# Shaping a minibinder for an alphaproteobacterial amino acid-binding protein

The starting design is an 81-residue helical minibinder. Its target is an amino acid-binding protein from Alphaproteobacteria, possibly just one domain of it.

Target: MAHEARIAISCPDRSGLISALTGHLFNMGADIGAASFAALSSTAEFTAFVQLPNDFSHDDVRISLAALPELAGAEISVTALSPTTTQAENAHGTHRIEVRGTDRPGLVARLTEAFADFGANIERMDCERVSSVSTEDYIIRIEAWIPTERAETCLAAVDNTAQSLGLSSRAETI

Starting design: SLFSENDDELWRELFRRMKEKRERIKNRKGPKSAIAKAMIKILIHAYRNGQSLRYQEKVLGEKLLREIVDFVMSDNDELDD

Here is the predicted structure of the unmutated complex.
Amino acid sequence: MAHEARIAISCPDRSGLISALTGHLFNMGADIGAASFAALSSTAEFTAFVQLPNDFSHDDVRISLAALPELAGAEISVTALSPTTTQAENAHGTHRIEVRGTDRPGLVARLTEAFADFGANIERMDCERVSSVSTEDYIIRIEAWIPTERAETCLAAVDNTAQSLGLSSRAETI
Amino acid sequence: SLFSENDDELWRELFRRMKEKRERIKNRKGPKSAIAKAMIKILIHAYRNGQSLRYQEKVLGEKLLREIVDFVMSDNDELDD
């Protein structure tokens, strides 16, 4: 049986932050539901609602996240469910990407890794879980800064990643 | 990369030792012991779920993973708590 937690992180923004964070959650078997990430100035804020395996406590999550080098200086809280929505002003994105489909283990981690591999910076990410009688679908909306000379290949890699997991993606230039 | 192309042998040995170390330190208290217990539990889960040691290096970084590996492979269970 799994149990729910709210994860809230505030820390200095740095390269590789979101991919390390989401990869770590994937390694412990966490299932990310609703999530929000915003980077403003030099500060990053991440909030997520996750389903944790029974043998992982809230302390396990908080303590192990605090040990990640990318989260040096972070304020980390892991608590019982209490949804909070904060809309951060976007700095400067070049593209808006939407990924839709059936939830897959490690989906967010693999998508964010694809952006990081091309030097893209995710400025905003919103995840929405859509429940129906027979399916659980994700809609993931990302605003990212992608280097101009690498944008076409980055978006192709993101689309390939989505397709490999049975999801669709679309992208537009802002 | 911190680890060689023969990571599977090391990863399998690390898994065996992590299970032994977890039992030896399960009742220890203190902040460094808490980190070690949490990290060992996560790495055991990652191994059982088919993740690679190289992926762990990518996620945790070379320094943190080396520190965990050195602790787990050591016969010394003491941490400066």

The binder's helix 2 makes much of the interface: A34, I35, M39, K41, I42 and H45 lie across two target helices, one bearing H24, N27 and M28 and the other D60, I63 and S64, and the loop bearing D55 and F56. Binder Q51, in a loop, and Y55, Q56 and V59, in helix 3, gather around target G23 to N27. Farther out, binder K58 pairs with target E113, and binder L64 rests on target A67.

All structures and outcomes here come from computation, and none from experiment. Each step alters the running best and is compared with it.

## 1. I to W at position 42

Binder I42, in helix 2, nestles among target H24, N27, M28 and F56. With tryptophan there, the design is far less likely to bind, by the model. No reliable binding pose emerges, probably because the large indole ring cannot fit this enclosed spot. The starting design remains the running best.

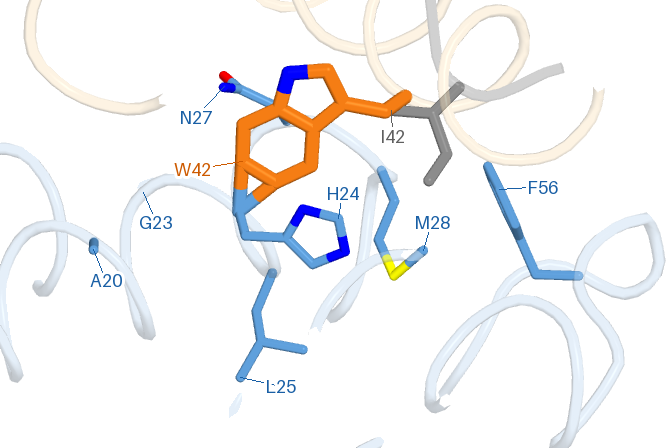
I to W at position 42 near target H24, N27, M28 and F56, with the old side chain gray, the new one orange and target residues blue. The close-ups each come from a single predicted structure, whose polar contacts are dashed; the description keeps to bonds found in a majority of the models.

## 2. Y to L at position 55

Binder Y55, in helix 3, lies against target F26 and N27. Leucine is predicted to diminish binding sharply and is dropped. The complex has no dependable arrangement; leucine may lack the reach and flat face of the aromatic ring.

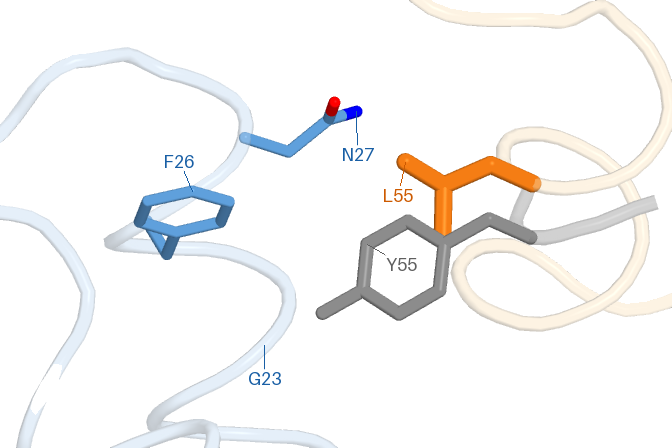
Y to L at position 55, beside target G23, F26 and N27.

## 3. M to I at position 39

In helix 2, binder M39 touches target H24 and S64. The model makes the isoleucine variant less likely to bind, so methionine stays. The pose is uncertain, but isoleucine branches right beside the backbone, which may be awkward here.

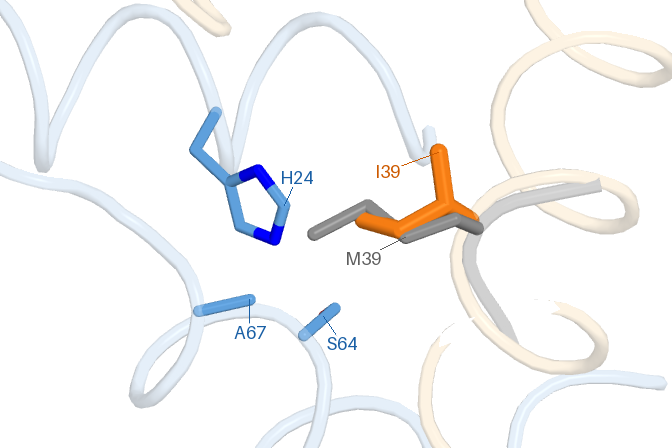
M to I at position 39, with target H24, S64 and A67.

## 4. K to Q at position 41

Binder K41, also in helix 2, hydrogen-bonds to the backbone of target D55, leans on F56 and forms a salt bridge with D60. Predicted binding falls steeply with glutamine, and lysine is kept. The model finds no convincing placement. A shorter, neutral side chain plausibly serves this acidic patch poorly.

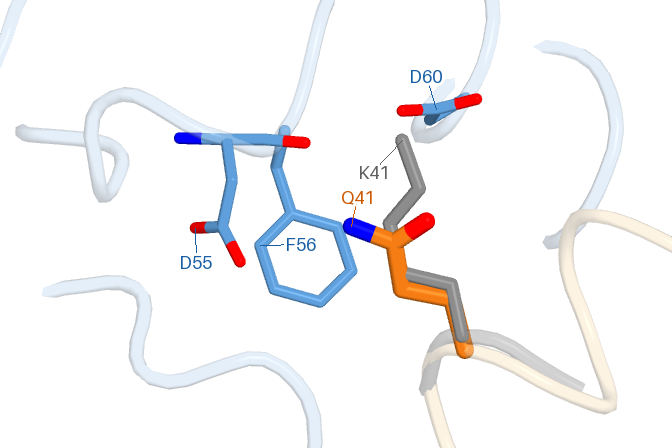
K to Q at position 41, overlaid on the earlier pose near target D55, F56 and D60.

## 5. A to I at position 38

Binder A38, in helix 2, only grazes target D60 and S64. Isoleucine is predicted to boost binding, and this variant becomes the running best. I38 packs against target D60 and I63, while binder I35 loses its contact with I63. The added hydrocarbon likely fills space that alanine leaves empty.

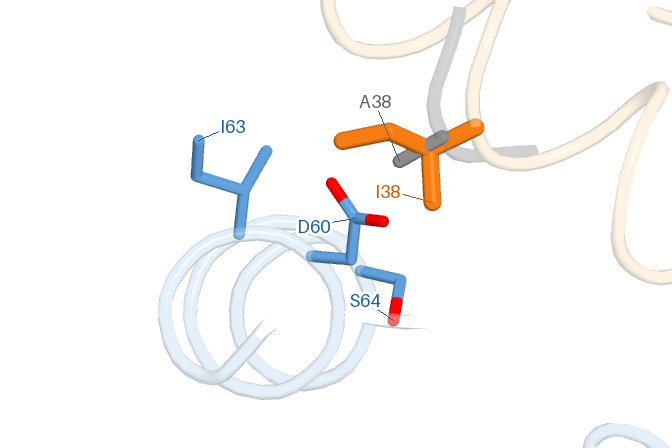
A to I at position 38, facing target D60, I63 and S64.

## 6. I to D at position 38 and I to F at position 42

Binder I38 rests on target D60 and I63, and binder I42 on N27, M28 and F56. Together the substitutions leave the design much less likely to bind, by the model, and neither is kept. No trustworthy pose results. Aspartate could repel target D60 and phenylalanine could crowd its site, but their effects cannot be separated.

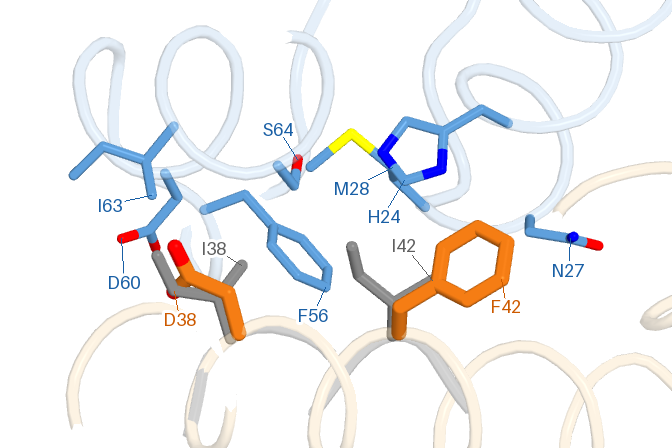
I to D at position 38 and I to F at position 42, overlaid on the earlier pose near target N27, M28, F56, D60 and I63.

## 7. Y to L at position 55 and V to F at position 59

In helix 3, binder Y55 now just brushes target G23, F26 and N27, while V59 sits on G23 and H24. The pair is predicted to diminish binding greatly and is discarded. The model cannot settle on a pose. L55 already fares badly alone, so this says little about F59.

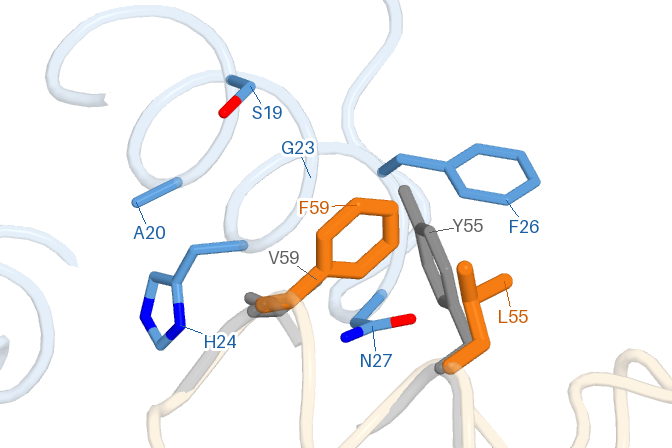
Y to L at position 55 and V to F at position 59, overlaid on the earlier pose by target G23, H24, F26 and N27.

## 8. I to T at position 42

Binder I42 still contacts target N27, M28 and F56. Threonine makes the design far more likely to bind, by the model, and joins the running best.

T42 touches target H24, N27 and M28. Binder I35 gains contact with target A67 and I38 with S64, though binder H45 leaves target G29. A smaller, partly polar residue probably suits H24 and N27 and lets helix 2 seat better, consistent with tryptophan's poor showing.

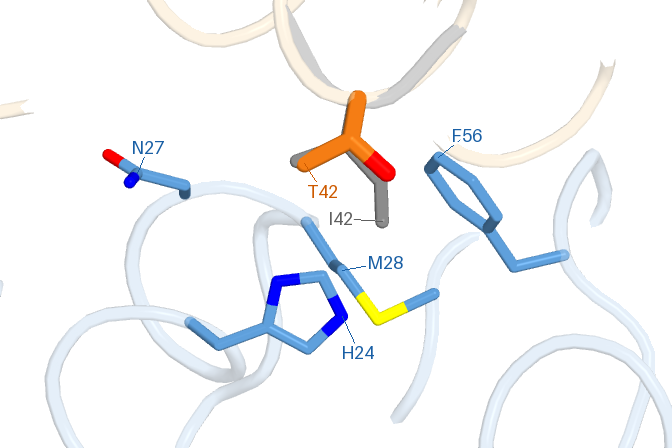
I to T at position 42, with the old binder overlaid on the new pose among target H24, N27, M28 and F56.

## 9. K to E at position 41 and Q to K at position 56

Binder K41 engages target D55, F56 and D60, and binder Q56, in helix 3, hydrogen-bonds to target N27. A large drop in predicted binding follows, so both original residues stay. No clear pose remains. Glutamate would face acidic neighbors, and lysine might lose the bond to N27; either could contribute.

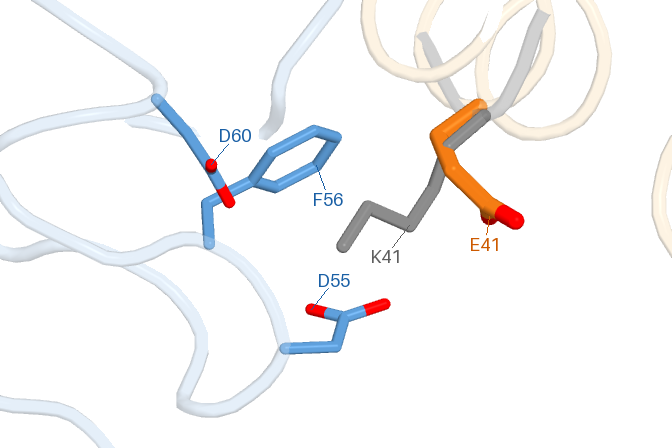
K to E at position 41, overlaid on the earlier pose beside target D55, F56 and D60.

## 10. Q to R at position 51

From its loop, binder Q51 touches target F26. Arginine leaves predicted binding about the same, and the running best stands. R51 keeps that contact, suggesting that either long side chain can lie against the ring.

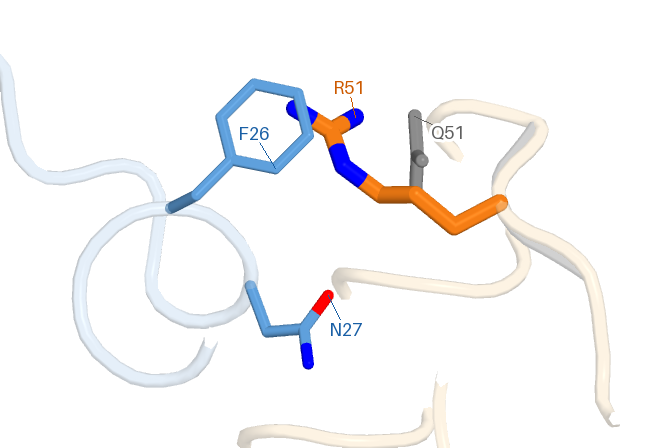
Q to R at position 51, next to target F26 and N27.

## 11. H to R at position 45 and Q to R at position 51

Binder H45, in helix 2, hydrogen-bonds to the backbone of target N27 and touches M28; binder Q51 meets F26. This combination is predicted to boost binding, and both arginines are carried forward.

R45 hydrogen-bonds to the backbone of target M28, packs against M28 and P53, and forms a salt bridge with D55. R51 stays on F26. Elsewhere, binder L64 gains target L68, and binder K41 loses its salt bridge to D60. Since R51 alone changes little, the reach and charge of R45 are the likelier cause, though R45 is not tested alone.

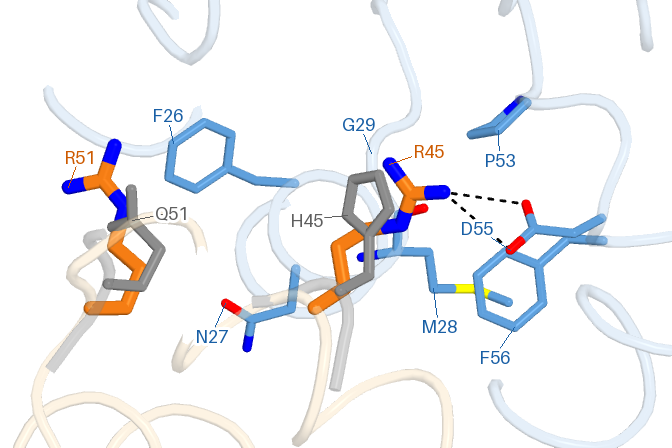
H to R at position 45 and Q to R at position 51, with target F26, M28, P53 and D55.

## 12. I to E at position 35 and M to F at position 39

In helix 2, binder I35 contacts target A67, and binder M39 contacts H24 and S64. By the model, the variant is about as likely to bind as before, so it is not adopted. E35 touches target I63 and A67, while F39 adds A67 and L68 to methionine's partners. The wider contact brings no evident gain.

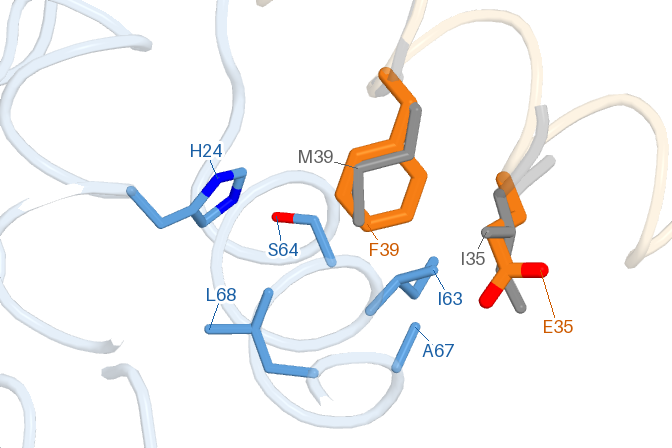
I to E at position 35 and M to F at position 39, along target H24, I63, S64, A67 and L68.

## 13. R to K at position 51 and V to N at position 59

Binder R51 lies on target F26, and binder V59 on G23 and H24. These substitutions are predicted to diminish binding severely and are set aside. K51 only skims F26 and N27, while N59 keeps G23 but loses H24. Putting a polar amide in valine's close-packed spot may be costly, although lysine could share the blame.

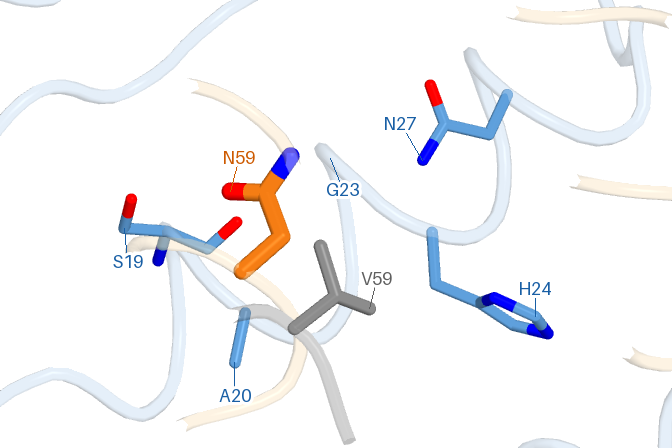
V to N at position 59, near target G23, H24 and N27.

## 14. A to R at position 34 and I to E at position 35

Binder A34, in helix 2, now has no stable target contact, while I35 touches target A67. Predicted binding hardly shifts, and the running best holds. R34 forms a salt bridge with target D60 and touches I63, E35 meets I63 and A67, and binder I38 loses S64. A salt bridge at the interface's edge may add little when water competes for the charges.

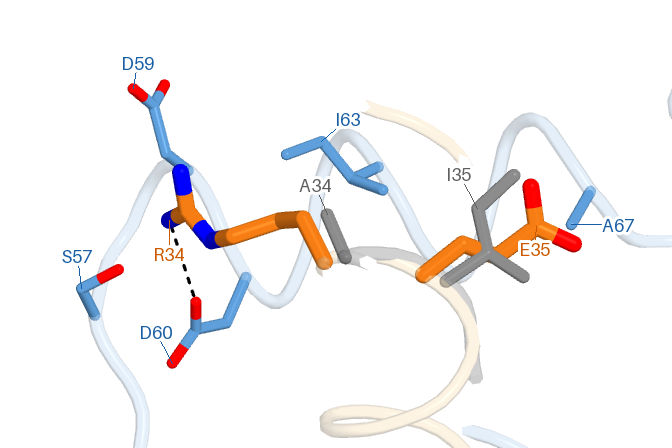
A to R at position 34 and I to E at position 35, by target D60, I63 and A67.

## 15. M to F at position 39

Binder M39 lies against target H24 and S64. Phenylalanine alone has no appreciable effect on predicted binding, so methionine remains. F39 also reaches target A67 and L68, but binder I35 loses A67, perhaps an even trade. Unlike isoleucine, both tolerated residues are unbranched at the first side-chain carbon.

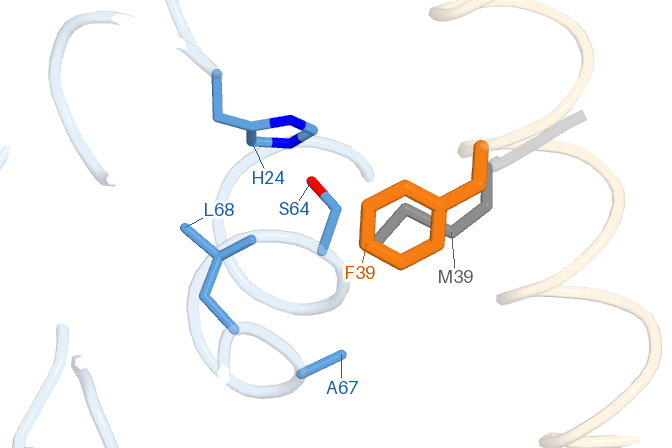
M to F at position 39, with target H24, S64, A67 and L68.

## What this target wants from a binder

The best design overall comes from step 11 and carries I38, T42, R45 and R51. By the model, it is far more likely to bind than the starting design, and its interface is confidently predicted.

Final design: SLFSENDDELWRELFRRMKEKRERIKNRKGPKSAIAKIMIKTLIRAYRNGRSLRYQEKVLGEKLLREIVDFVMSDNDELDD

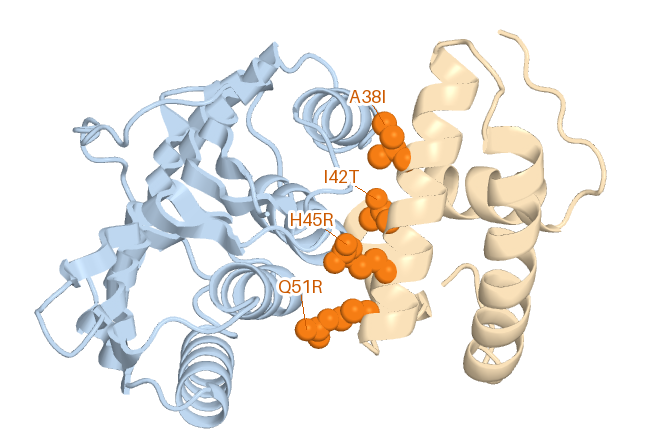
The final complex, with the target pale blue, the binder pale orange and side chains that differ from the start as orange spheres.

The predictions favor a close-fitting helix 2. That means a hydrophobic residue such as isoleucine at binder position 38, against target F56, D60, I63 and S64; methionine or phenylalanine at 39; and small, partly polar threonine at 42, against target H24, N27 and M28. Long, positive side chains at binder positions 41 and 45 suit the target's D55 loop.

In helix 3, the predictions favor keeping Y55, which now rests on target E113. Binder Q56, bonded to target N27, and V59, on target G23 and H24, also seem worth keeping, though they are changed only in pairs. Binder K58 pairs with target E113 and D117 but is untested. Positions 34, 35 and 51 appear more permissive.

The predictions argue against bulk at binder position 42, loss of positive charge at 41, isoleucine at 39 and leucine at 55. Extra contacts alone are no assurance of better predicted binding.